Editing a minibinder against a bacterial DUF2249 protein

The starting design is a helical minibinder of 90 residues that rests against the helices and C-terminal tail of its target, a bacterial DUF2249 domain-containing protein. All structures and outcomes here are computed, and none has been measured in an experiment.

Target: MTDDVRERLDVRPVAPSQRYDRIIGVYESLETGQAMELVVDHDPTCMYYTLEATRGRDAFAFDYLDRGPRVWRVRVRKLRDVETRDPFGVAD

Starting design: NNYNEAVANGGFPSPQSLIAALALKAAQLKPKQYDRLIKKNRKLLKAAMKKHKMTPDELADGVESFIEELLGRPMRGADEFRAIARKYLQ

Predicted structure:
């Protein structure tokens, strides 16, 4: 597949408690090289650090397309298909 | 888990990175499970905290704030999770 298939996810109408699962769900559905556009009502730094912690800085790109103040748009691209990292090991 | 050790040796590039990693665990674990995790990783966590000049209370504050932002609700059991950080990471 050679097409750049992007998915736009606007979470502004989504309840705050559901936003994480929605954003991560779309990110996980991306094939390597594909991007999503995240639209939110605040700077999504929490999601940046979540991806950094679980995938690593070199696994994704996080590019601001619009920096608010009312509408924030970020293009999140999956650069490498990596396992979710667990820096602390399995807690059973 | 080999990736666990590789990340530990590469460190946490920022205080926010450390906070995010712990917050994701705290959101999934009961206090007893978190206690075992912190105890098991005591050396790693103390080294990261020293690198970023963080106290156990600052780490616990960050974890609580991150979870509340991520989940859109107050963190359940925040006092217990803070007590665990104080116990092992002083």
């Amino acid at each position: 597949m050679t097409d750049d298939v992007r998915e736009r996810l606007d979470v502004r109408p989504v309840a705050p408690s559901q936003r994480y699962d929605r954003i991560i769900g779309v990110y996980e559905s991306l094939e390597t090289g594909q991007a999503m556009e995240l639209v939110v009502d605040h700077d999504p730094t929490c999601m940046y650090y979540t991806l950094e912690a679980t995938r690593g800085r070199d696994a994704f790109a996080f590019d601001y397309l619009d920096r608010g103040p009312r509408v924030w748009r970020v293009r999140v691209r999956k650069l490498r298909d990596v396992e979710t990292r667990d820096p602390f090991g399995v807690a059973d | 888990n080999n990736y666990n050790e590789a990340v530990a040796n590469g460190g946490f590039p920022s205080p926010q990175s450390l906070i995010a990693a712990l917050a994701l665990k705290a959101a999934q674990l009961k206090p007893k499970q978190y206690d075992r995790l912190i105890k098991k990783n005591r050396k790693l966590l103390k080294a990261a905290m020293k690198k970023h000049k963080m106290t156990p209370d600052e780490l616990a504050d960050g974890v609580e704030s991150f979870i509340e932002e991520l989940l859109g609700r107050p963190m359940r059991g925040a006092d217990e999770f803070r007590a665990i950080a104080r116990k092992y990471l002083q």

The binder surrounds the tail's F88 with F12, A21, L22, L37, L44 and L45, while its K25 forms a salt bridge with target D86. Binder helices 2 and 4 lie against Y20, C46, Y49 and T50 on the target's helices. Each variant is made from the running best, initially this design, and compared with it.

What does N4R do in binder helix 1? Predicted binding is about unchanged, so the starting design stays. The asparagine only grazes target D86 and P87, whereas arginine reaches V90 and hydrogen-bonds to the G89 backbone, to no evident benefit.

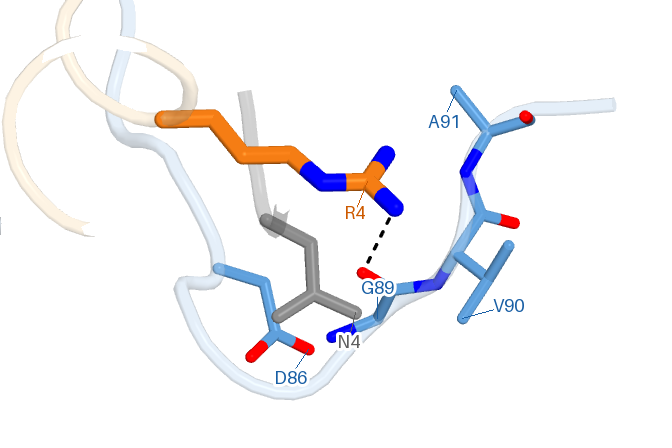
N4R near target D86, G89, V90 and A91, with the old binder overlaid on the new pose; old side chains are gray, new ones orange and target residues blue. Only one of the repeated predictions is pictured each time, with dashes for its possible hydrogen bonds; only those that persist from model to model count as bonds in the text.

How does K25R in helix 2 fare with F66H in helix 4? The variant is predicted to bind better and becomes the running best. Arginine keeps the salt bridge to target D86 and trades contact with F88 for a hydrogen bond to the G89 backbone. Histidine lies against target C46 as phenylalanine did, but its ring nitrogens allow a hydrogen bond to T50. Either edit could contribute.

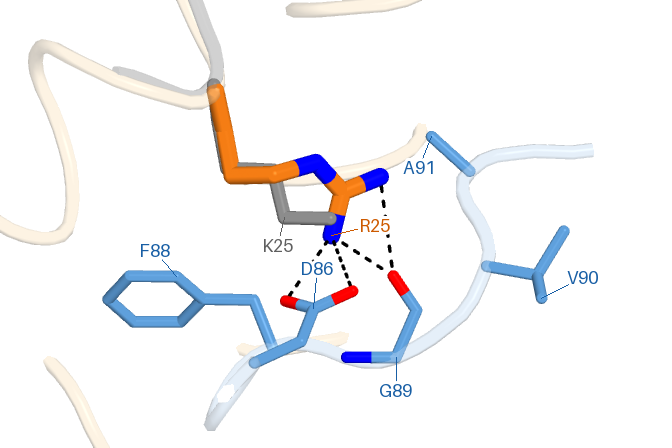
K25R with target D86, F88, G89, V90 and A91.

What about R36K in helix 3, with H66F? Predicted binding is reduced, and both are dropped. Binder residue 36 gives up only a faint touch on target D92. Phenylalanine cannot hydrogen-bond to target T50, and binder E69 and L70 lose packing nearby, making position 66 the likelier cause.

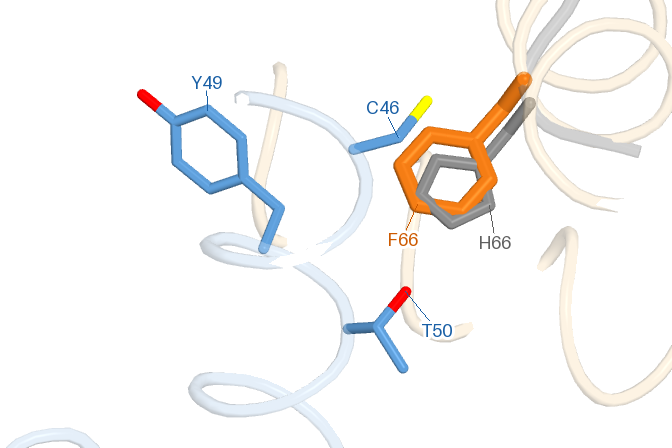
H66F beside target C46, Y49 and T50.

How do Q16L in helix 2 and L71N in helix 4 compare? The modelled interface deteriorates, so neither is kept. Leucine rests on target Y49 as glutamine did, and either residue at 71 just brushes target P16 and S17. Binder S17 even gains a hydrogen bond to target E52, so the contacts leave the decline unexplained.

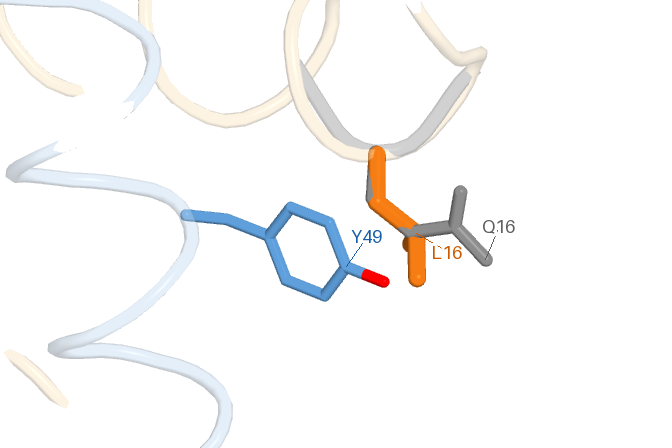
Q16L next to target Y49.

Does L44V in helix 3 change anything? It is computed to be unfavorable, and leucine stays. Leucine touches target F88, which the shorter valine no longer steadily reaches, and binder N41 loses its hydrogen bond to the F88 backbone. Side-chain length seems to matter in enclosing this ring.

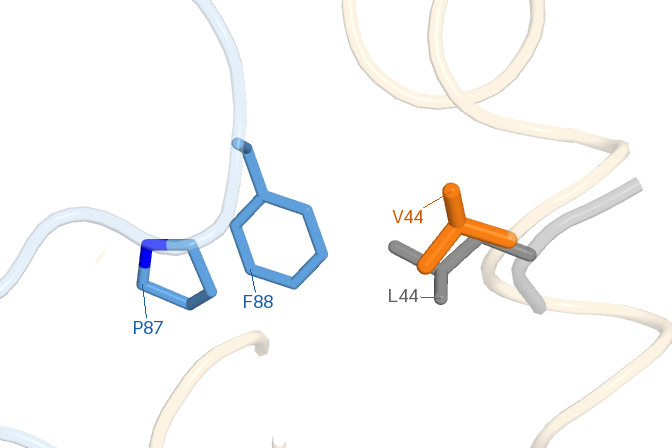
L44V near target P87 and F88.

What follows from Y3F in helix 1 and S14T in the loop after it? The pair is expected to reduce affinity and is discarded. Binder residue 3 loses its contact with target R85, and threonine fails to keep the serine's hydrogen bond to target E52. Both edits are chemically modest, and either loss could be responsible.

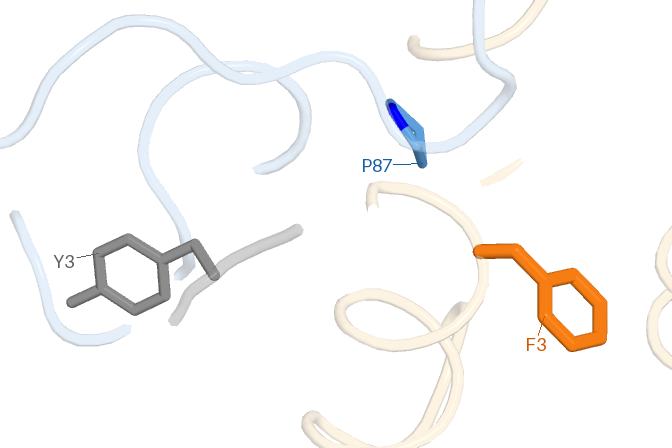
Y3F near target P87, with the old binder overlaid on the new pose.

What is the effect of L18F in helix 2? Predicted binding is improved, giving a new running best. Leucine hardly reaches target F88, while the larger phenylalanine sits against it, plausibly filling out the hydrophobic pocket. Other contacts shift too: binder Y3 engages target A53, and R25 hydrogen-bonds to the F88 backbone as N41 lets go of it.

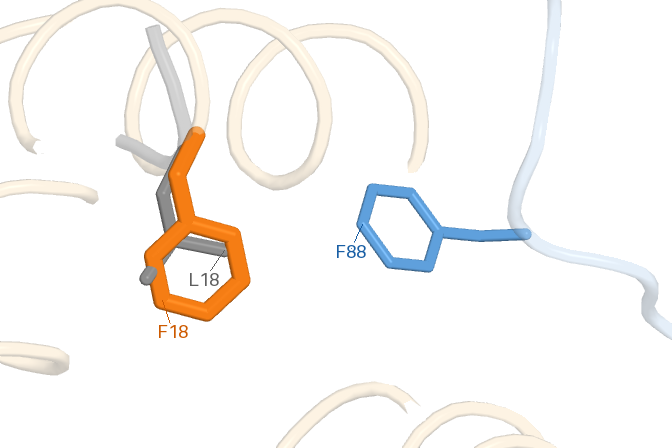
L18F beside target F88.

How does the design respond to Y3W with L37P in helix 3? It is predicted to bind worse, and the edits are set aside. Tryptophan exchanges tyrosine's contacts with target A53, G56 and R85 for P87. Proline still touches target V90 but may distort its helix, and binder R25 and N41 both lose hydrogen bonds to the tail's backbone.

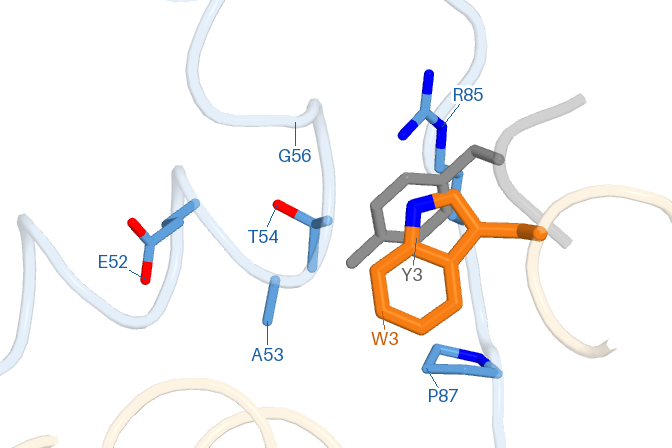
Y3W with target E52, A53, T54, G56, R85 and P87.

What happens with R25K and, in helix 3, N41Q? Predicted binding holds roughly level, so the running best stands. Lysine preserves the salt bridge to target D86 but loses the hydrogen bond to the F88 backbone, which glutamine now makes in place of asparagine's bond to G89. One edit may offset the other, or either positive residue may serve at 25.

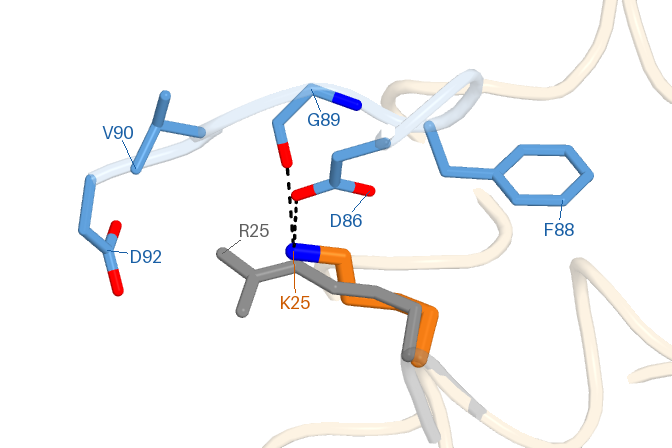
R25K with target D86, F88, G89, V90 and D92.

Does Q33N in helix 3 make a difference? The modelled interface is about as good as before, and the edit is not adopted. Neither amide side chain makes lasting contact with the target.

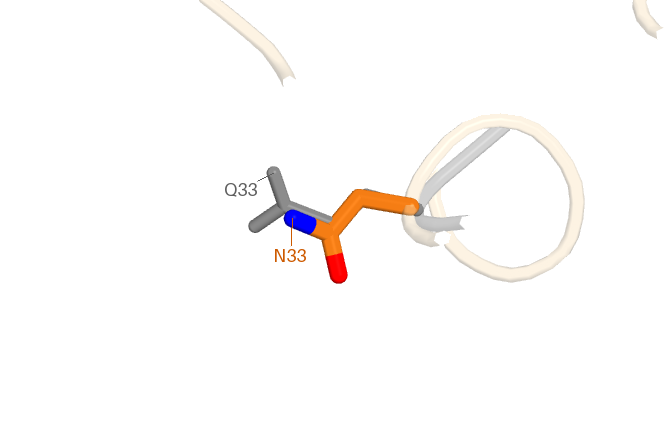
Q33N, with no target residue close enough to draw.

And M54I, in a binder loop? Expected affinity hardly moves, and methionine remains. This swaps one hydrophobic residue for another at a site where neither steadily meets the target.

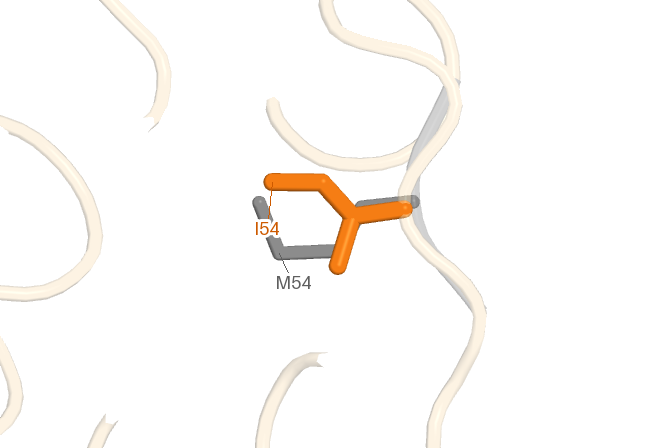
M54I, with no target residue within drawing range.

What does Y3Q do alone? Predicted binding is reduced, so tyrosine is retained. Its ring lies against target A53, G56 and R85 and it hydrogen-bonds to the A53 backbone, while glutamine holds none of these contacts. A flexible polar chain apparently cannot replace tyrosine here.

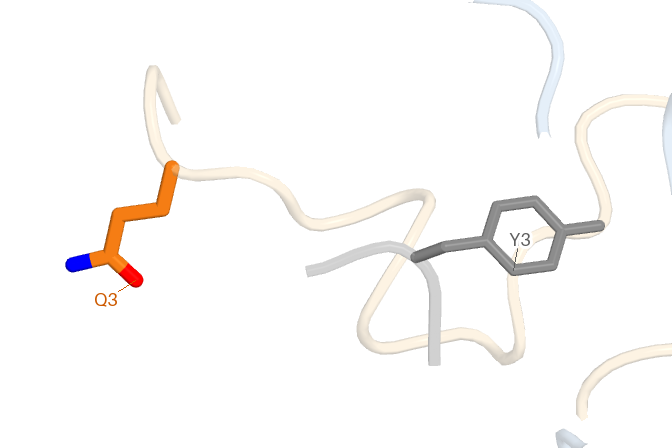
Y3Q, with the old binder overlaid on the new pose and no target residue near enough to draw.

How does P13E, in the loop before helix 2, fare with L70Q in helix 4? The modelled interface improves, and this variant becomes the running best. Glutamine keeps leucine's packing on target Y20, C46 and M47 and adds hydrogen bonds to T50 and the M47 backbone. Glutamate contacts target R57 but also sits near the like-charged E52, and binder Y3 leaves target A53. The new hydrogen bonds are an appealing explanation, though neither edit is tested alone.

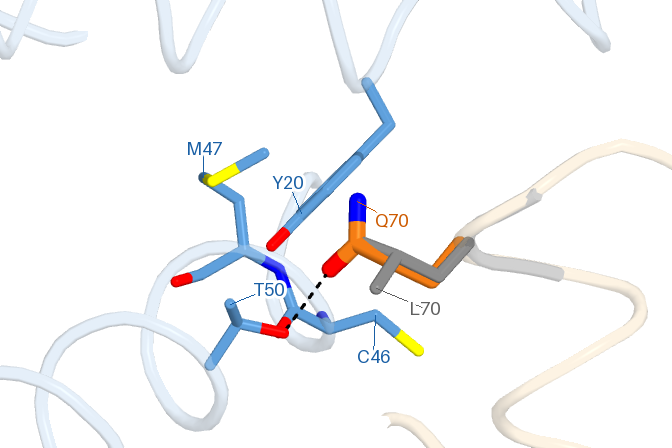
L70Q among target Y20, C46, M47 and T50.

What comes of H66A? The variant is predicted to bind far worse and is rejected. Alanine loses the hydrogen bond to target T50 and scarcely reaches C46, while packing on A53, F88 and V90 also slips. Together with the earlier phenylalanine variants, this suggests that position 66 benefits from both bulk and polarity.

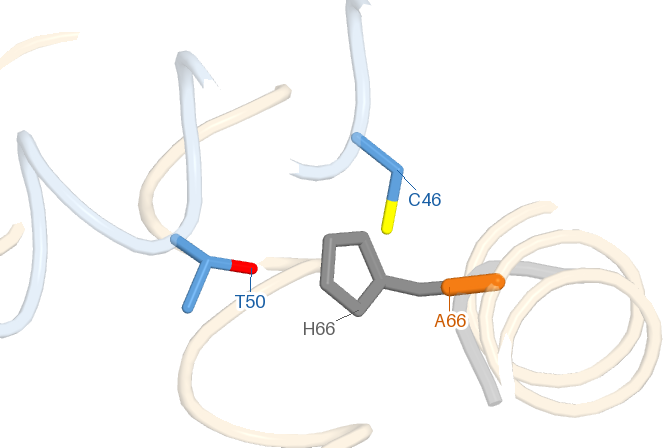
H66A beside target C46 and T50.

What about S14N with L24H in helix 2? The pair is computed to be strongly unfavorable, and neither edit stays. Asparagine, like threonine earlier, misses serine's hydrogen bond to target E52. Histidine touches target T54 instead of Y20 and T50, and binder E13 and S17 lose packing as well. The grip on the target's helices appears to loosen, but the blame cannot be divided.

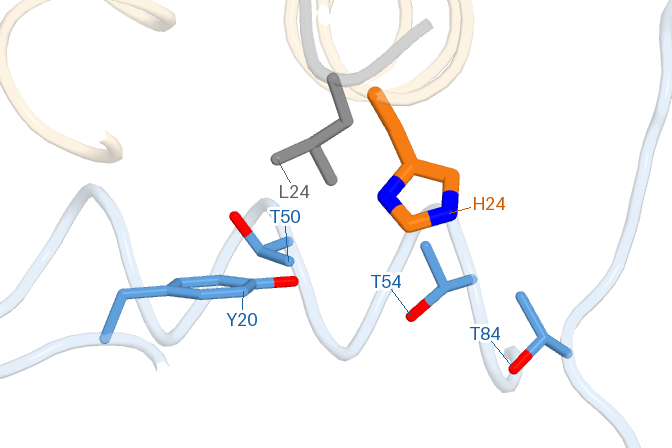
L24H with target Y20, T50, T54 and T84.

How do A8Y in helix 1 and R25Y perform together? They are expected to reduce affinity and are not carried forward. Binder residue 8 has no steady target contact either way. Tyrosine at 25 touches target D86, F88 and V90 and hydrogen-bonds to the V90 backbone, but cannot form a salt bridge, and binder F18 comes away from F88. The lost charge is a plausible cause, since lysine and arginine both supply it.

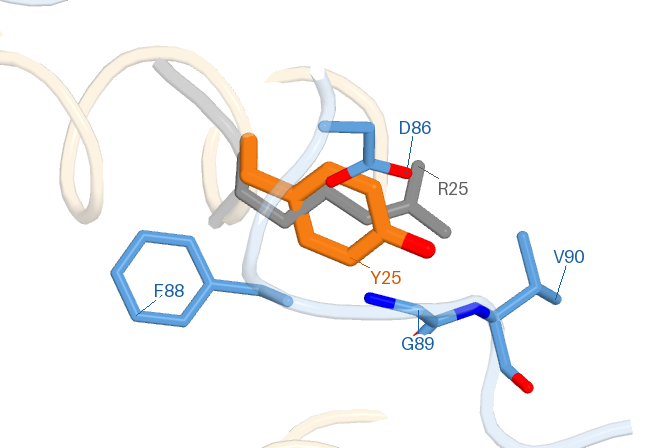
R25Y with target D86, F88, G89 and V90.

What is the result of E13A with F18L? The modelled interface deteriorates sharply, leaving the running best in place. Alanine only skims target E52 and R57, and leucine again falls short of F88. The latter agrees with the earlier predicted gain from L18F, although both edits may share in so large a drop.

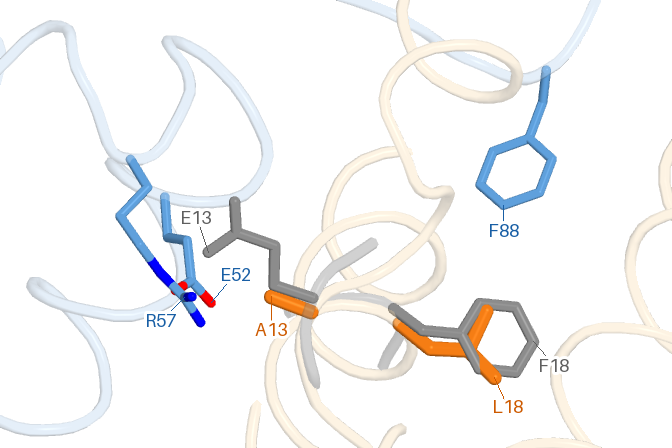
E13A and F18L with target E52, R57 and F88.

The best design overall carries P13E, L18F, K25R, F66H and L70Q. It is predicted to bind far better than the start, with a confidently modelled interface.

Final design: NNYNEAVANGGFESPQSFIAALALRAAQLKPKQYDRLIKKNRKLLKAAMKKHKMTPDELADGVESHIEEQLGRPMRGADEFRAIARKYLQ

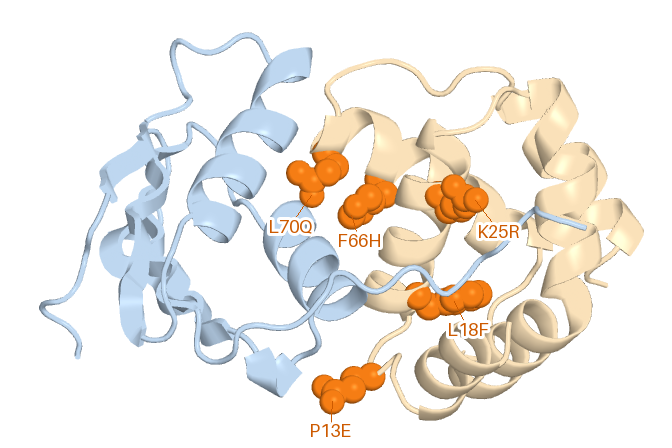
The final complex, with the target pale blue, the binder pale orange and side chains that differ from the start as orange spheres.

The predictions favor a binder that holds both the target's tail and its helices. At the tail, they favor a close hydrophobic pocket for F88, including phenylalanine at binder position 18 and leucine at 44, and a positive side chain at 25 to pair with target D86. At the helices, they favor residues that both pack and hydrogen-bond around target C46, M47 and T50, as binder H66 and Q70 do.

With less certainty, because the evidence comes from paired edits, they favor leucine at binder position 24 against target Y20 and T50, serine at 14 for target E52, and glutamate at 13 near target R57. Binder Y3 is also worth keeping, although its contacts fade in the final model. The predictions argue against shortening the side chains that meet target F88 or C46, and more tentatively against removing the charge at binder position 25 or putting proline in helix 3. Conservative swaps at binder positions 33 and 54, off the interface, offer no predicted gain.